The site on this Uma2 family endonuclease from Thiotrichales posed a mixed chemical problem: a binder had to cover aliphatic side chains from a helix and neighbouring strands while accommodating the polar and charged groups around them. All structures and outcomes described here were computed and remain unverified by experiment.

Target sequence: MQASNPLQNTLTEQDYLEGEKISKVRHEYVAGQVFAMAGSSVRHNRIAMNIANFIYNVADAMEGNCEVFASDIKVRIKHRQSFYYPDVLLSCDEIDDEDPYYKDHPCLLVEVLSNSTKDKDRIEKLLAYQTIRSLQGYMIVAQDHASVIMVRKNEQGEWFSQTYNDNEAQILLPCIDAELPLAQIYKRVVFD

Starting 64-residue minibinder: MIKAPVLDENGKVVKKEFENEEEAKEYAIKALEELDESDPYFADRFAFYLDLYNEVKRRERRKR

Predicted complex (target, then binder):
Amino acid sequence: MQASNPLQNTLTEQDYLEGEKISKVRHEYVAGQVFAMAGSSVRHNRIAMNIANFIYNVADAMEGNCEVFASDIKVRIKHRQSFYYPDVLLSCDEIDDEDPYYKDHPCLLVEVLSNSTKDKDRIEKLLAYQTIRSLQGYMIVAQDHASVIMVRKNEQGEWFSQTYNDNEAQILLPCIDAELPLAQIYKRVVFD
Amino acid sequence: MIKAPVLDENGKVVKKEFENEEEAKEYAIKALEELDESDPYFADRFAFYLDLYNEVKRRERRKR
């Protein structure tokens, strides 16, 4: 969508973070380069809100430190010099409240697939998520039909995926004690 | 040489030989990047190749 902007030069992480505070457009950052983010559709937002709202209500009812954020909070992957904006971010670690703009220790991340097409950048992002030590899982959620991939760690720290496309499916969420119905994810969502 | 499952053009699982773990991982990543999000089998194919990538990484770690 965007070919360039003033943040496309090689930047330090500090330069990126300072620029992001005043920018009109959000950017992801990978090792000195910035990538402008497109706005999302109503359908994309509705799906993300359905998921975030479900998680919020479960986390709010629990005793503990789990807190959910939608869209505007970055995850930092320090060893990869990267900052990403997941659609939903669940953090359950008190140490993760040190910075008001990003989290280092997410527990669950959610990506709602968009109409944009650049798959190389998406794959790099998802594989980078697998390097986050605190992360117990991430979901990939289609917006053009009812389909979810949950990618999670097993007891040995190994990553495996599972797909869900049955309207009666229940998705066990890592980090919190809840099953998220597939139907809840797509509540009031209309497909083309 | 290592052997790992891949999908043929009809979506059937077949075995493929790779020279090493890096070649198999690169194959999996390229397959993921080429998937069509509008394909009704997108999620299944994504999960398949992500699992391939992760399995090859596990094999690579065990050799160290």

Binder helix 1 lay against the target helix bearing I123 and L127, helix 2 reached across the target's strands, and the loop between them approached target L113 and R122. Each variant was built on and compared with the incumbent, the best design up to that point. Residues belong to the binder unless assigned to the target.

I29→L/N54→Y greatly weakened predicted binding. In helix 1, L29 met target L127 as isoleucine had. In helix 2, Y54 retained the hydrogen bond to target Q130 and added contacts with target L126, V151 and W159. However, the binder shifted, and E37 and F42 left target L113. The larger ring may have displaced it, although the substitutions were not tested separately.

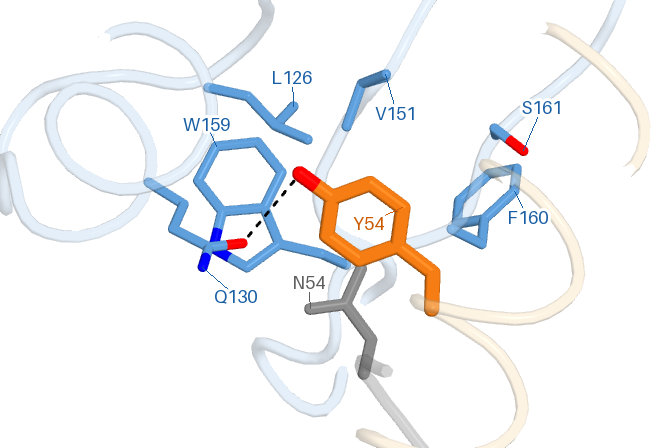
N54→Y near target Q130, V151 and W159, with the old side chain gray, the new one orange and target residues blue. Dashes in these pictures mark polar contacts in a single prediction; a bond that most other predictions lack is treated as absent in the text.

With L50→I/D51→M, the modelled complex seemed far more loosely bound, and no reliable arrangement emerged. These helix 2 residues had served different roles: L50 touched target V151, while D51 formed hydrogen bonds with target S161, including its backbone. Methionine cannot reproduce a carboxylate's bonding, a plausible cost, though branching at position 50 may also have mattered.

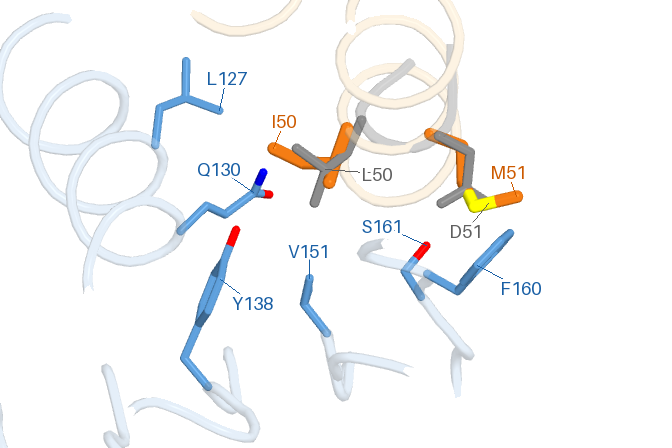
L50→I/D51→M near target V151, F160 and S161.

The model indicated that E33→K/N54→W severely weakened the interface, leaving the binder's placement uncertain. E33, in helix 1, had rested against target K120 and I123, so lysine there risked charge repulsion. Tryptophan replaced the small amide bonded to target Q130 with a bulky ring. Either could have been responsible.

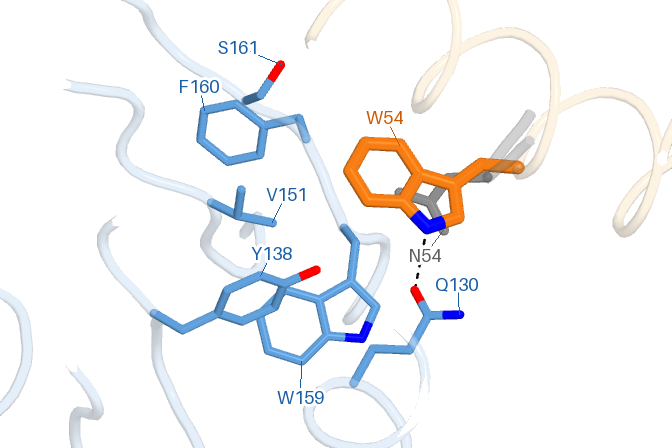
N54→W near target Q130, V151 and W159.

The predicted effect of L32→Y/D44→E/L50→F was strongly detrimental, with no dependable binding geometry. L32 in helix 1 and L50 had contacted target I123 and V151, respectively, and D44 in helix 2 had hydrogen-bonded to target T163. All three side chains grew, suggesting crowding.

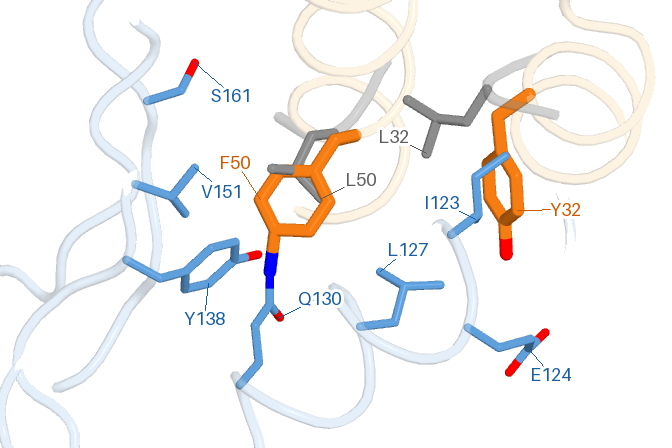
L50→F/L32→Y near target I123, L127 and V151.

R61→I left predicted binding essentially unchanged. Neither side chain at this position, late in helix 2, engaged the target consistently, which probably explained the tolerance. The starting design remained the incumbent.

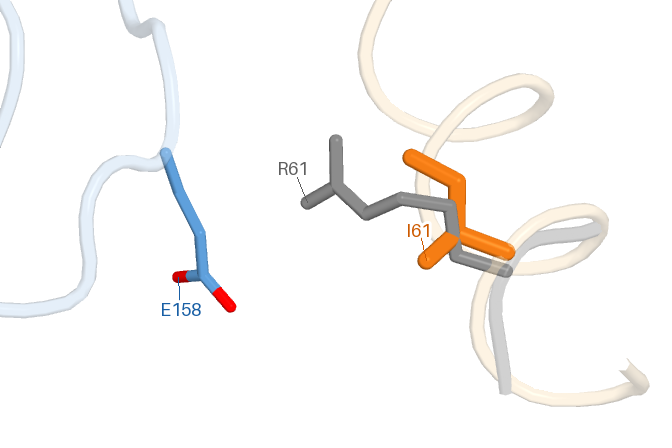
R61→I near target E158.

With E33→I, the modelled complex seemed more tightly bound, and this variant became the incumbent. Isoleucine touched the same target residues, K120 and I123, while the salt bridge from R62 to target E158 disappeared. The contacts alone did not explain the gain, but an uncharged, branched side chain may suit I123 and the hydrocarbon stem of K120 better than a carboxylate.

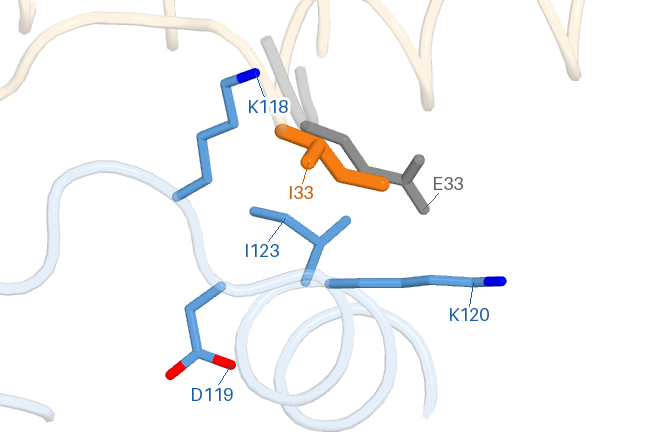
E33→I near target D119, K120 and I123.

According to the model, E37→A/R61→M left the interface about as strong as before, and the pair was not retained. Loop residue E37 had contacted target L113 and formed a salt bridge with target R122; alanine only grazed them. M61 made no lasting contact. The salt bridge thus appeared dispensable, perhaps because E37 also lay near the like charge of target D119.

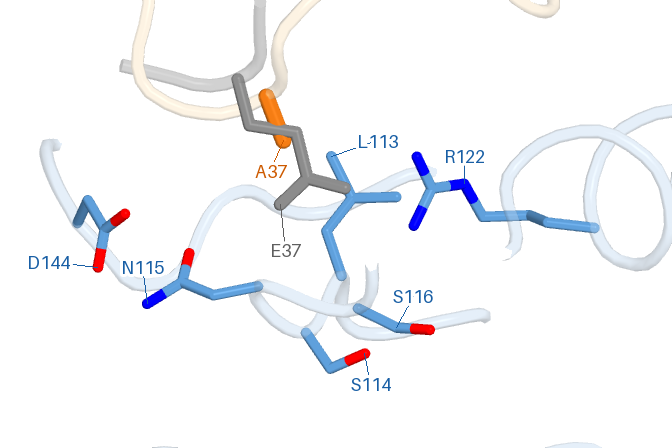
E37→A near target L113, S114 and R122.

The computed effect of N54→S was highly detrimental, and the binder could no longer be placed with confidence. Serine is polar but probably too short to reach target Q130 as asparagine had. Together with the aromatic variants, this single substitution suggested that position 54 needed both a suitable size and hydrogen bonding.

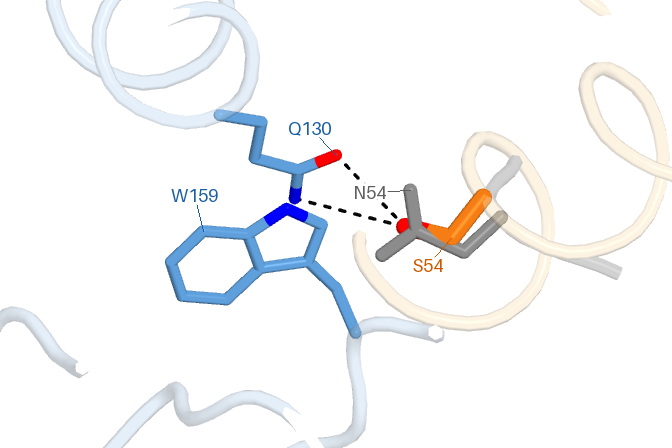
N54→S near target Q130 and W159.

E34→H/S38→M/R58→K sharply weakened predicted binding and gave no credible docked structure. E34 in helix 1 had lacked a stable target contact, and loop residue S38 had only brushed target D144. R58 in helix 2 had lain against target E158 and F160 and hydrogen-bonded to the backbone of target W159. It had the most contacts to lose, but that did not establish it as the cause.

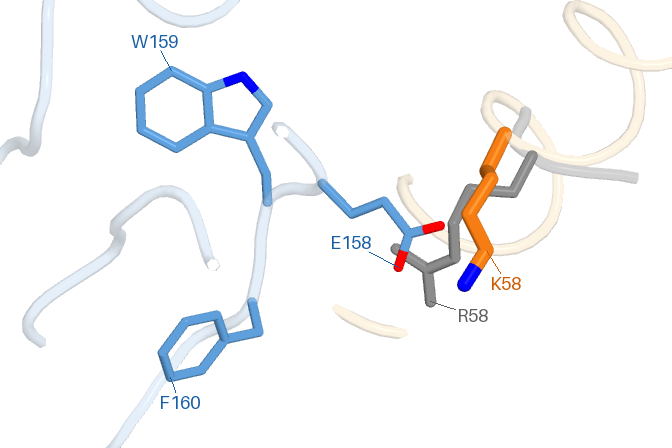
R58→K near target E158, W159 and F160.

With F42→L/R61→S, the complex seemed much more loosely bound in the model. F42, in helix 2, had touched target L113, whereas leucine did not. E37 also lost that contact, and A43 and D44 disengaged from target T163, although R62 regained its salt bridge. Because position 61 remained uninvolved and had tolerated other substitutions, loss of the aromatic ring was the likelier cause.

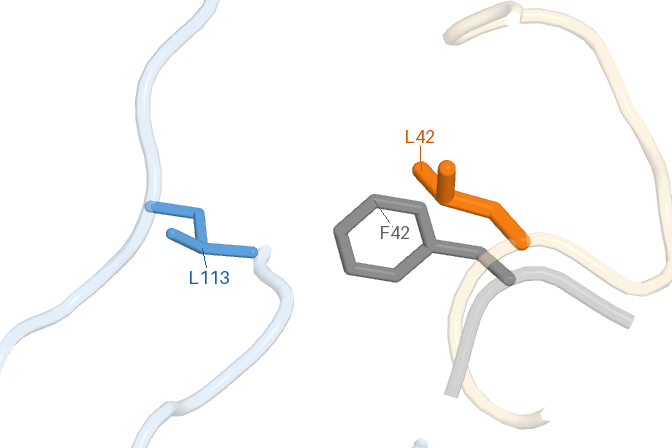
F42→L near target L113.

The model indicated that E37→W/F46→N badly weakened the interface, with no well-defined complex. F46, in helix 2, had occupied a hydrophobic patch formed by target I123, I140 and I149, a poor setting for a small polar amide. Tryptophan also removed the salt bridge to target R122, and its contribution could not be separated.

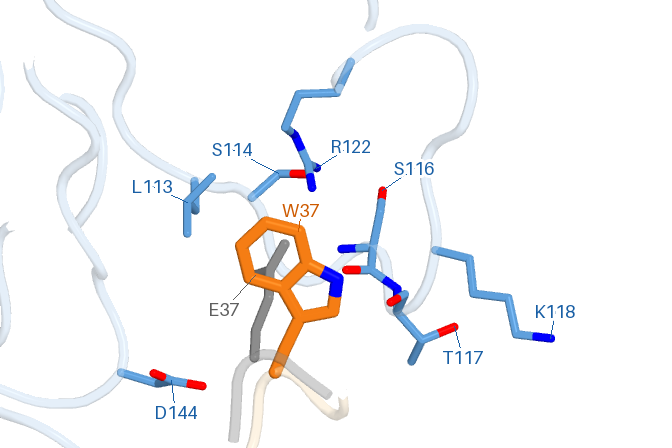
E37→W near target L113, R122 and D144, with the variant superimposed on the earlier design's pose.

The predicted effect of F46→L/Y53→H was strongly detrimental. L46 kept target I140 and I149 but no longer reached target I123. H53, further along helix 2, still met target L127, though with a smaller, more polar ring. Contacts from E37 to target L113 and from A43 and D44 to target T163 vanished. Shrinking both side chains together may have left the binder poorly seated.

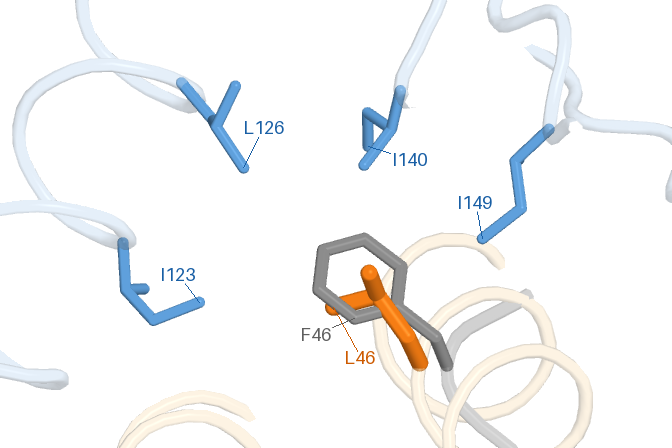
F46→L near target I123, I140 and I149.

E37→W/A43→M/F46→L strengthened predicted binding and provided the next incumbent. W37 lay against target L113 and R122, and L46 again met target I140 and I149. Where A43 had touched target I149 and T163, methionine stretched across target A142, S147, V148 and I149. Elsewhere, K57 gained a hydrogen bond to target Q130, while L50 left target V151 and D44 and D51 lost hydrogen bonds. Methionine may have compensated for the smaller L46, but no variant isolated it. W37 and L46, each seen earlier in a poor variant, were evidently acceptable in this combination.

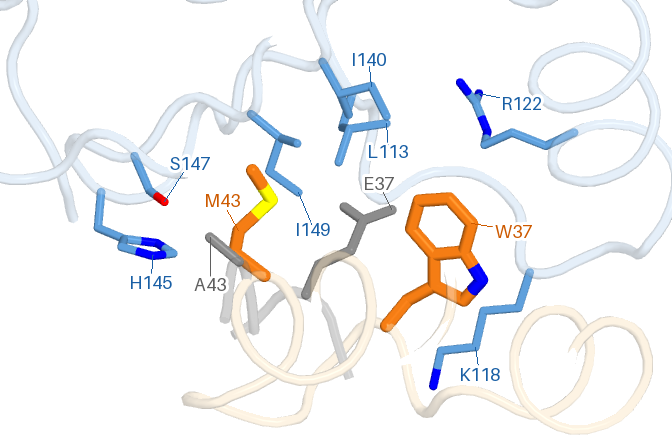
E37→W/A43→M near target L113, R122, S147 and I149.

With W37→Q/R58→A, the modelled complex seemed more tightly bound, and this variant replaced the incumbent. Glutamine exchanged tryptophan's packing for hydrogen bonds to target R122 and the backbone of target S114, plausibly satisfying this polar edge without adding negative charge. A58 touched only target E158, giving up arginine's contacts with target W159 and F160. D51 recovered its bond to the backbone of target S161, and K57 lost its bond. The gain belonged to the pair, but showed that arginine was not essential at position 58.

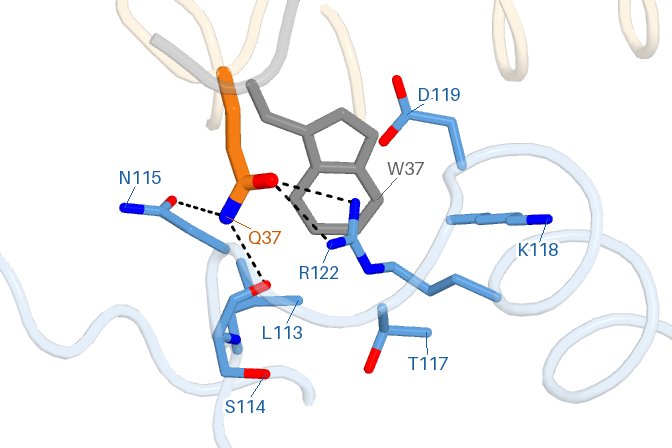
W37→Q near target L113, S114 and R122.

The model indicated that I33→T left the interface intact at similar strength, and isoleucine was retained. Threonine preserved the contacts with target K120 and I123. Both side chains are uncharged and β-branched, suggesting that these properties mattered more than hydrophobicity alone.

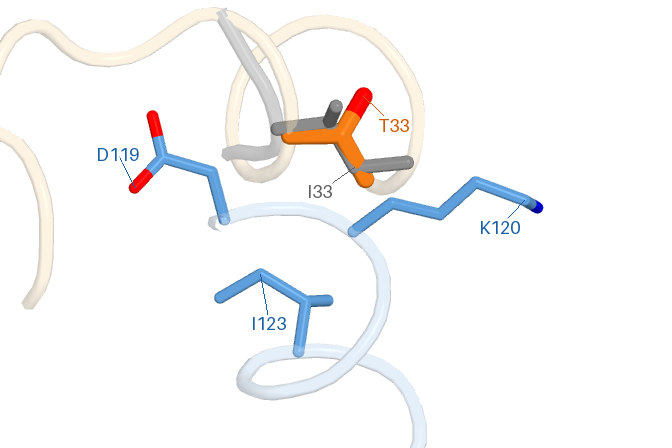
I33→T near target D119, K120 and I123.

The best design overall carried E33→I/E37→Q/A43→M/F46→L/R58→A. It was predicted to bind far better than the starting design, and its interface was modelled with confidence.

Final sequence: MIKAPVLDENGKVVKKEFENEEEAKEYAIKALIELDQSDPYFMDRLAFYLDLYNEVKARERRKR

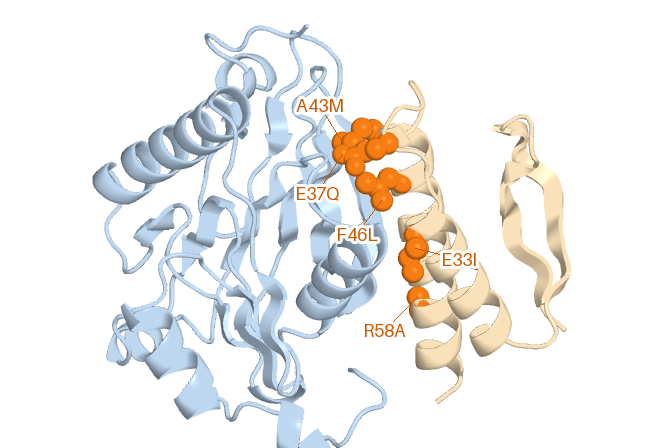
The final complex, with the target pale blue, the binder pale orange and side chains differing from the start as orange spheres.

The predictions favored a hydrophobic centre with carefully sized polar residues around it. I29, L32 and Y53 covered target I123 and L127, joined by an uncharged, branched residue at position 33. An aromatic F42 met target L113, while M43 and L46 covered target I140 and I149. At the margins, the favored design used Q37 against target S114 and R122, D51 against target S161, and N54 against target Q130. Position 61 tolerated nonpolar replacements, and position 58 could be small.

The clearest change to avoid was shortening N54 to serine. On evidence from combined substitutions, the predictions also disfavored aromatic residues at 32, 50 or 54, a polar residue at 46, histidine at 53, and loss of the F42 ring or D51 carboxylate.